The target is an HTH marR-type domain-containing protein.

Target sequence: MILNRVSAALARSGRIADTAIREALAARGLKPGHAHVLSLLAERGRLSQRALLEELGVDPSVLVTLLNVLEDRGLVTRRRDPRDRRRHIVEISADGVALVAEVDEAVLAVEKELFADLDQEEVRTLRALLDRIAAADARACTE

Starting binder sequence: QKLRGLSEEQRERALRFFRFFARLYERRRRRRGGDEEDPEELERFRRLFEAAMAIFMKRLEAENQ

Backbone model:
């Protein structure tokens, strides 16, 4: 049962990290879905609601709820698509970019504490291993 | 001049914000691949960064109050 012990440790560590990250986000009035939308927009620029749905993998009603919260806080704006005025293009605002930067700092602080007993090489290796696990699962699901 | 009132820790945070922007800008350019870069979108991104930096710096200064 060695594989199960590693998987149990991974699940426990993942829950600890998820809790700490959710608390840091909550301190700024955000849920993980909000942070994910803001991060995508900061990295990609303007995106349609369809593109956001594809990236997030959530129901349309969930995305609408996320966007309503973000827009009400002035973190994103929605504009009509010039090619199809029934569709909207979503943009991050300057306040949204500033908040993403603050969130990045907060997550960095969480990671500093979480990985306090690991050096930088160990953290890089951990990230690479986790990425390999995630990539294998994504291929199995989409193929 | 605006950096004058900031602590060393605050200056390091400002530098991390600038590096965060630089990384985003590079990703925007590289993500387009061999496609021609849209100068208007890059200019919009630059203006967005400048406004966001102003907001971030104002918040750092408020911490000293």
């Amino acid at each position: 049962m060695i594989l199960n012990r590693v998987s149990a440790a991974l699940a426990r560590s993942g829950r600890i990290a998820d809790t700490a990250i959710r608390e840091a986000l909550a301190a700024r009035g955000l849920k993980p879905g909000h942070a994910h939308v803001l991060s995508l927009l900061a990295e990609r620029g303007r995106l349609s609601q369809r593109a956001l749905l594809e990236e997030l993998g959530v129901d349309p009603s969930v995305l609408v709820t996320l966007l309503n919260v973000l827009e009400d806080r002035g973190l994103v704006t929605r504009r009509r698509d010039p090619r199809d005025r029934r569709r909207h293009i979503v943009e991050i605002s300057a306040d949204g970019v500033a908040l993403v930067a603050e969130v990045d700092e907060a997550v960095l602080a969480v990671e500093k504490e979480l990985f306090a007993d690991l050096d930088q090489e160990e953290v890089r290796t951990l990230r690479a291993l986790l990425d390999r696990i995630a990539a294998a699962d994504a291929r199995a699901c989409t193929e | 001049q605006k950096l004058r009132g900031l602590s060393e820790e605050q200056r390091e945070r400002a530098l991390r914000f600038f590096r965060f922007f630089a990384r985003l800008y590079e990703r925007r350019r590289r993500r387009r691949g061999g496609d021609e870069e849209d100068p208007e979108e890059l200019e919009r991104f630059r203006r967005l960064f400048e406004a966001a930096m102003a907001i971030f710096m104002k918040r750092l200064e408020a911490e000293n109050q």

All structures, and the effect of every edit on binding, are computed predictions rather than measurements.

## Mutant 1

The edits are A to E at position 22 and A to E at position 51. All told, the mutant is predicted to bind about as well as the starting design, which remains the incumbent. Binder position 22, in helix 1, has no lasting target contact as either residue, and position 51, in helix 2, only grazes target A94. Both probably lie peripheral enough to accept a charge.

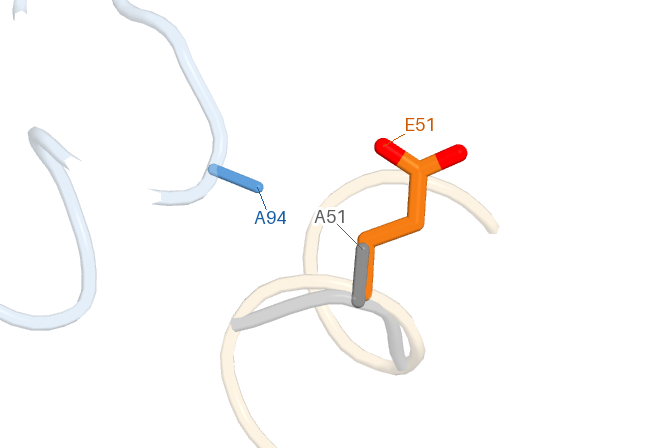
A to E at position 51 beside target A94, with the old side chain gray, the new one orange and target residues blue. The close-ups each come from a single predicted structure, whose polar contacts are dashed; the description keeps to bonds found in a majority of the models.

## Mutant 2

With F to V at position 17 and R to F at position 59, predicted binding strength shrinks sharply. Binder F17 lies against target A98 and A101, whereas V17 meets V97. Binder R59 forms salt bridges with target D95 and E102; F59 rests against A94 and D95 but cannot balance an acidic charge. The pose shifts, and binder E41 loses its salt bridge to target R46. Neither edit is kept.

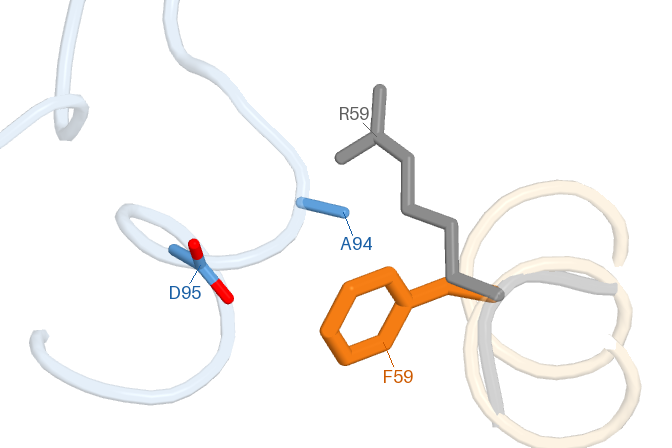
R to F at position 59 near target A94 and D95, with the old binder laid onto the new pose.

## Mutant 3

It seems that F to A at position 17 with R to K at position 28 is favorable to predicted binding, and this mutant becomes the incumbent. Binder A17 gives up the ring's contacts with target A98 and A101, while K28 hydrogen-bonds to the backbone of target R44, which R28 simply rested against. Binder F21, F45 and F49 gain contacts with target A101, G45 and V97, respectively. Removing a bulky ring may let other aromatics settle closer, though the two edits cannot be separated.

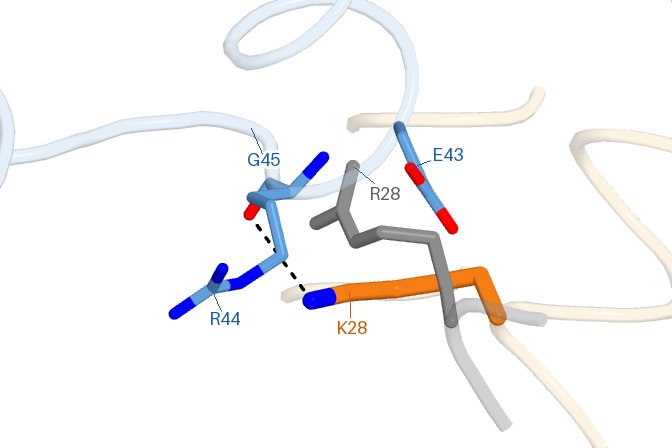
R to K at position 28, with target E43, R44 and G45.

## Mutant 4

Introduce F to Y at position 21, R to E at position 44 and F to L at position 49, and the result is a steep decline in predicted binding. The binder adopts a different pose. Its Y21 keeps target V97 but trades A101 for A42, hydrogen-bonding to that residue's backbone. Binder E44 escapes the like-charge pairing of its predecessor with target R46 but finds no steady partner, and L49 loses V97. The new hydroxyl may favor a poorer placement. The incumbent stands.

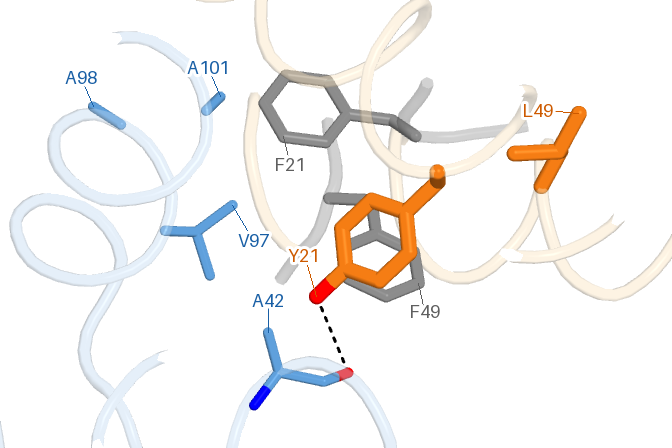
F to Y at position 21 and F to L at position 49, with target A42, V97, A98 and A101.

## Mutant 5

This mutant carries E to I at position 41, F to M at position 45 and F to L at position 56. Overall, it is predicted to bind far more weakly and is discarded. In the incumbent, binder E41 pairs with target R46, F45 covers G45, and F56 lies across A101 and E102. The mutant cannot be placed reliably, so its contacts are unknown. Losing two broad rings and a charge along helix 2 may remove too much support.

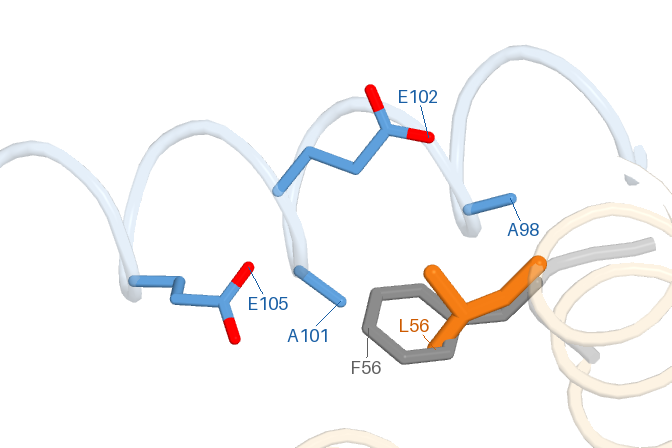
F to L at position 56 near target A98, A101, E102 and E105, with the mutant laid onto the earlier pose.

## Mutant 6

For R to D at position 32 with I to W at position 55, the computed strength of binding falls steeply, and the incumbent is retained. Binder R32 is a loop residue without a regular target partner, whereas I55 fits against target A94, D95 and A98. No dependable pose emerges. Tryptophan, probably too bulky for this close approach of helices, is the likelier cause.

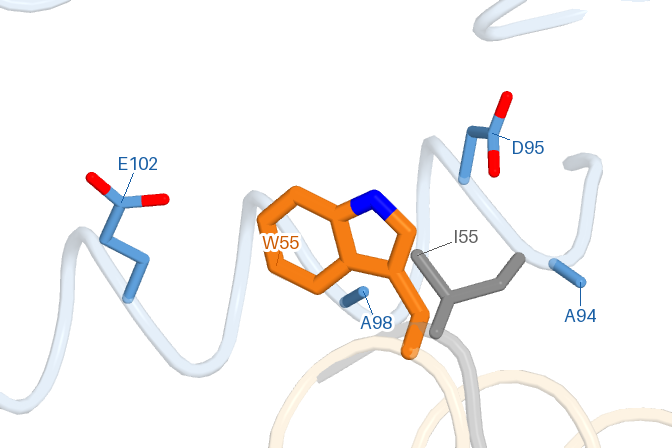
I to W at position 55, with target A94, D95, A98 and E102.

## Mutant 7

Placed in the incumbent, F to L at position 20, F to V at position 21 and L to T at position 48 appear unfavorable to predicted binding. Binder L20 keeps target A101 and D104 but loses V100. Binder V21 loses A101 and only brushes V97, and T48 retains A94 without S93 or V97. Every side chain is smaller, so thinner hydrophobic coverage is a plausible explanation. The edits are dropped.

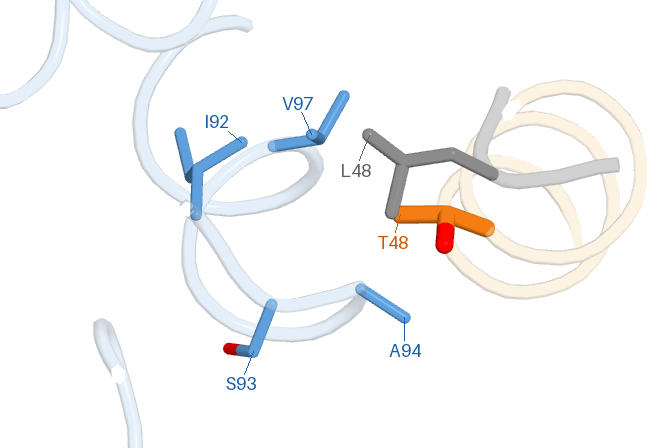
L to T at position 48, with target I92, S93, A94 and V97.

## Mutant 8

Introduce A to E at position 22, F to Y at position 45 and F to L at position 49, and predicted binding improves, making this the new incumbent. Binder Y45 keeps the ring's contact with target G45, adds E43, and hydrogen-bonds to the backbone of A42. Binder E22 stays clear of the target, and L49 loosens its position's contact with V97. Tyrosine is the likeliest contributor, although it is not isolated: glycine leaves room for a ring, and the hydroxyl can satisfy a nearby backbone group.

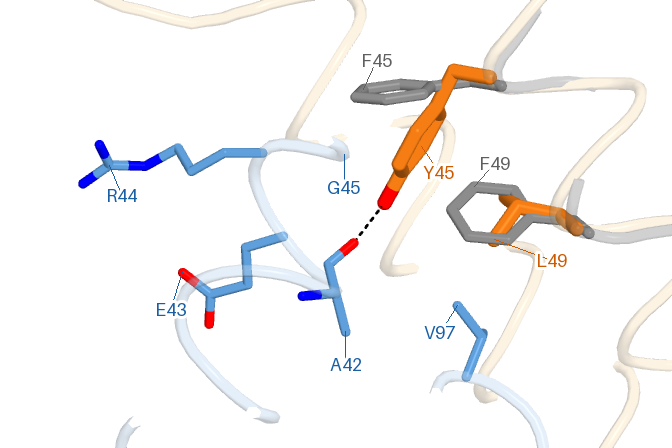
F to Y at position 45 and F to L at position 49, with target A42, E43, R44, G45 and V97.

## Mutant 9

Here the edits are L to F at position 48, A to T at position 52 and I to K at position 55. Taken together, they give much weaker predicted binding and are not kept. The original binder residues jointly cover target S93, A94, D95, V97 and A98. In the shifted pose, F48 moves to target G45, while T52 and K55 merely skim V97 and A94. Added bulk and polarity probably spoil the fit against this largely nonpolar helix face.

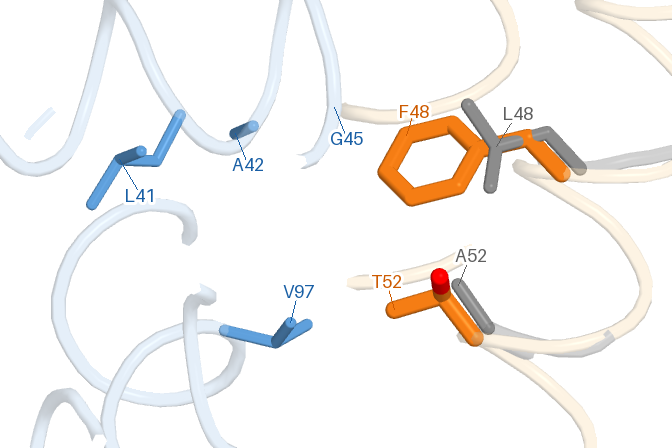
L to F at position 48 and A to T at position 52 near target L41, A42, G45 and V97, with the old binder laid onto the new pose.

## Mutant 10

With R to Q at position 13, R to Y at position 27 and R to Q at position 59, expected binding strength drops greatly, leaving the incumbent in place. Binder R13 forms a salt bridge with target E105, R27 with E43, and R59 with D95 and E102. Neutral replacements cannot form these pairs, and the mutant's placement is uncertain. Charge complementarity seems to matter collectively, though no single arginine is shown to be essential.

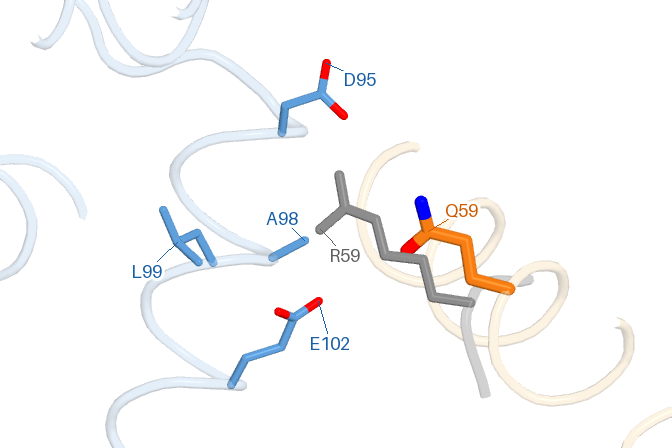
R to Q at position 59 near target D95, A98, L99 and E102, with the mutant laid onto the earlier pose.

## Mutant 11

It seems that F to M at position 21, E to N at position 41 and R to K at position 59 are together of little consequence for predicted binding, so the incumbent stays. Binder M21 keeps target V97 but loses A101, N41 gives up the salt bridge to R46, and K59 pairs with E102 but not D95. Preserving hydrophobic character at 21 and positive charge at 59 may suffice, and the pairing with R46 looks dispensable.

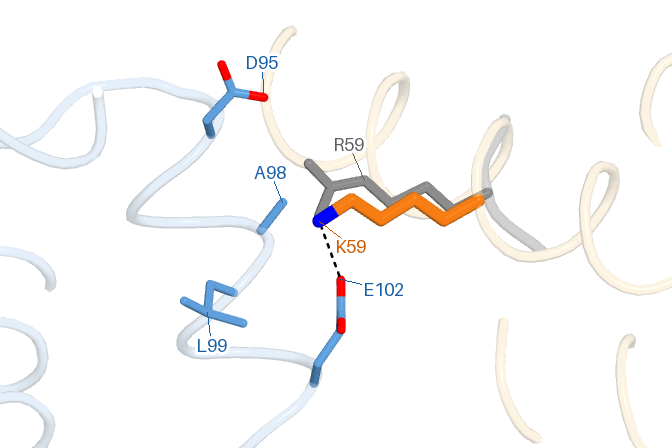
R to K at position 59, with target D95, A98, L99 and E102.

## Mutant 12

Introduce A to R at position 52 and I to M at position 55, and what follows is a large decline in modelled binding. Binder A52 nestles among target A94, V97 and A98, where arginine probably has no room. The mutant docks differently, with R52 against target E43 and R44, and M55 lacks the contacts that I55 makes with A94, D95 and A98. Both edits are discarded.

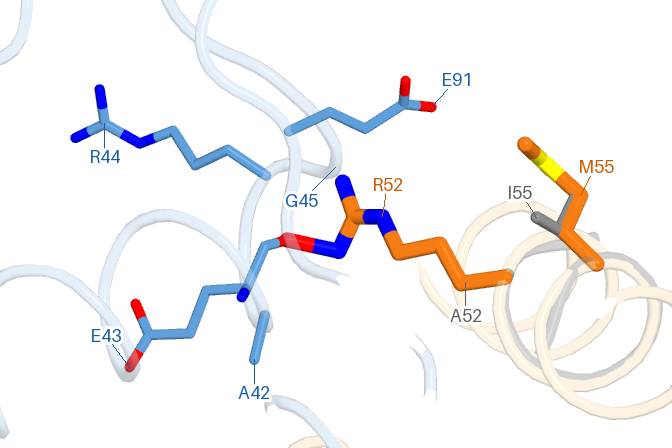
A to R at position 52 and I to M at position 55 near target A42, E43, R44, G45 and E91, with the old binder laid onto the new pose.

## Mutant 13

The edits are F to I at position 21 and L to I at position 48. On balance, the mutant is predicted to bind much like the incumbent and does not replace it. Binder I21 holds target V97 without A101, and I48 keeps A94 while exchanging S93 and V97 for E91. Sizeable aliphatic residues appear adequate at both sites. Binder R13 loses its salt bridge to target E105, which R16 now contacts, without evident cost.

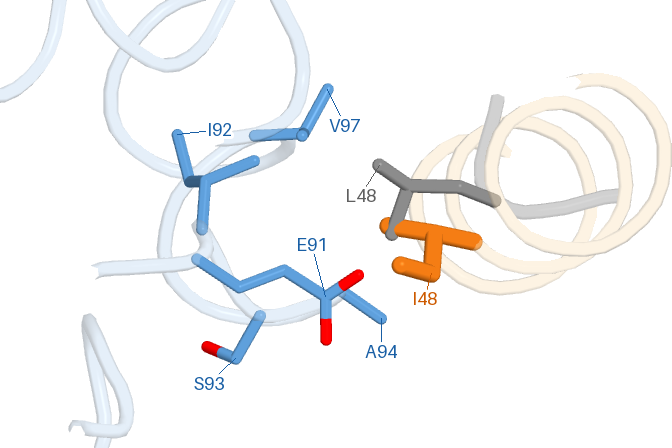
L to I at position 48, with target E91, I92, S93, A94 and V97.

## Mutant 14

For L to V at position 48 with R to D at position 59, predicted binding strength shrinks, and the edits are dropped. Binder V48 reaches target A94 but no longer S93 or V97. Binder D59 replaces the salt bridges to target D95 and E102 with a negative charge close to E102. Repulsion and reduced nonpolar contact could both contribute.

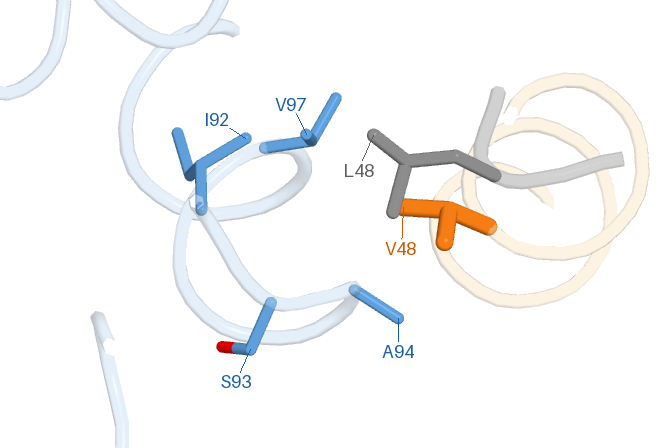
L to V at position 48, with target I92, S93, A94 and V97.

## Mutant 15

F to R at position 21 with Y to F at position 45 appears unfavorable to predicted binding, and the incumbent holds. Binder R21 abandons target V97 and A101, nonpolar residues poorly suited to a charge. Binder F45 still covers G45 but loses E43 and the hydrogen bond to the A42 backbone. This fits a useful role for the hydroxyl, although position 21 could also explain the loss.

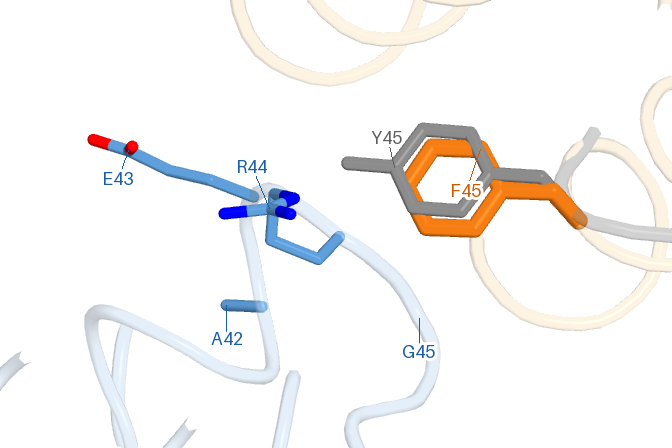
Y to F at position 45, with target A42, E43, R44 and G45.

## Mutant 16

Introduce Y to I at position 45 and I to V at position 55, and computed binding declines. Binder I45 loses tyrosine's hold on target A42, E43 and G45, while V55 retains A98 but not A94 or D95. Both replacements are probably too short to span their sites, and neither is carried forward.

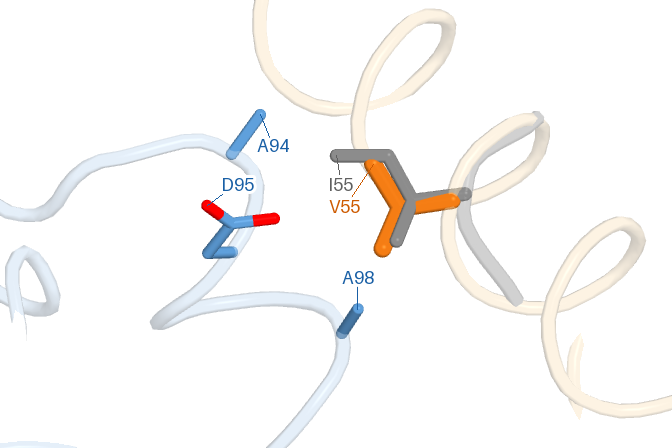
I to V at position 55, with target A94, D95 and A98.

## Mutant 17

This mutant combines R to E at position 27, E to R at position 41 and A to V at position 51. All told, it is predicted to bind far more weakly and is not adopted. Binder R27 pairs with target E43 and binder E41 with target R46, so in the incumbent's pose both reversals would bring like charges together. That seems a likelier cause than the edit at position 51, which only skirts target A94, but without a trustworthy pose it remains an inference.

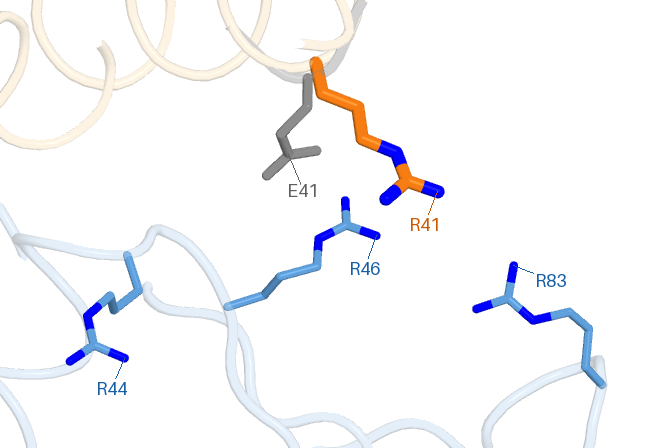
E to R at position 41 near target R44, R46 and R83, with the mutant laid onto the earlier pose.

## Final design

The best design is mutant 8, which is predicted to bind far more strongly than the start, with a confidently modelled interface. It carries F to A at position 17, A to E at 22, R to K at 28, F to Y at 45 and F to L at 49.

Final binder sequence: QKLRGLSEEQRERALRAFRFFERLYERKRRRRGGDEEDPEELERYRRLLEAAMAIFMKRLEAENQ

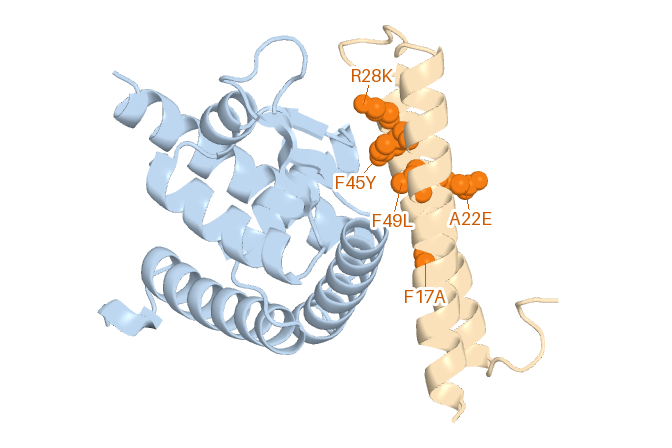
The final complex, with the target pale blue, the binder pale orange and side chains that differ from the start as orange spheres.

The predictions favor a close hydrophobic fit against the target surface formed by A94, V97, A98, V100 and A101. On binder helix 1, this involves F20 and a sizeable nonpolar residue at 21 (F, M or I). On helix 2, it involves L or I at 48, a small alanine at 52, I55 and F56. Along target A42 to G45, the favored design places binder L24 against the surface and uses K28 and Y45 to hydrogen-bond to the backbone.

Around this core, the predictions favor positive binder residues facing target acids: R27 at E43, R or K at 59 near D95 and E102, and R13 or R16 at E105. Binder positions 22 and 51 tolerate glutamate, and 41 tolerates asparagine. Because edits were always combined, individual preferences remain inferences. The changes to avoid are those accompanying weaker predicted binding: extra bulk at 52 or 55, shorter side chains at 45, 48 or 55, charge within the nonpolar patch, and loss of several salt bridges at once or their conversion into like-charge pairs.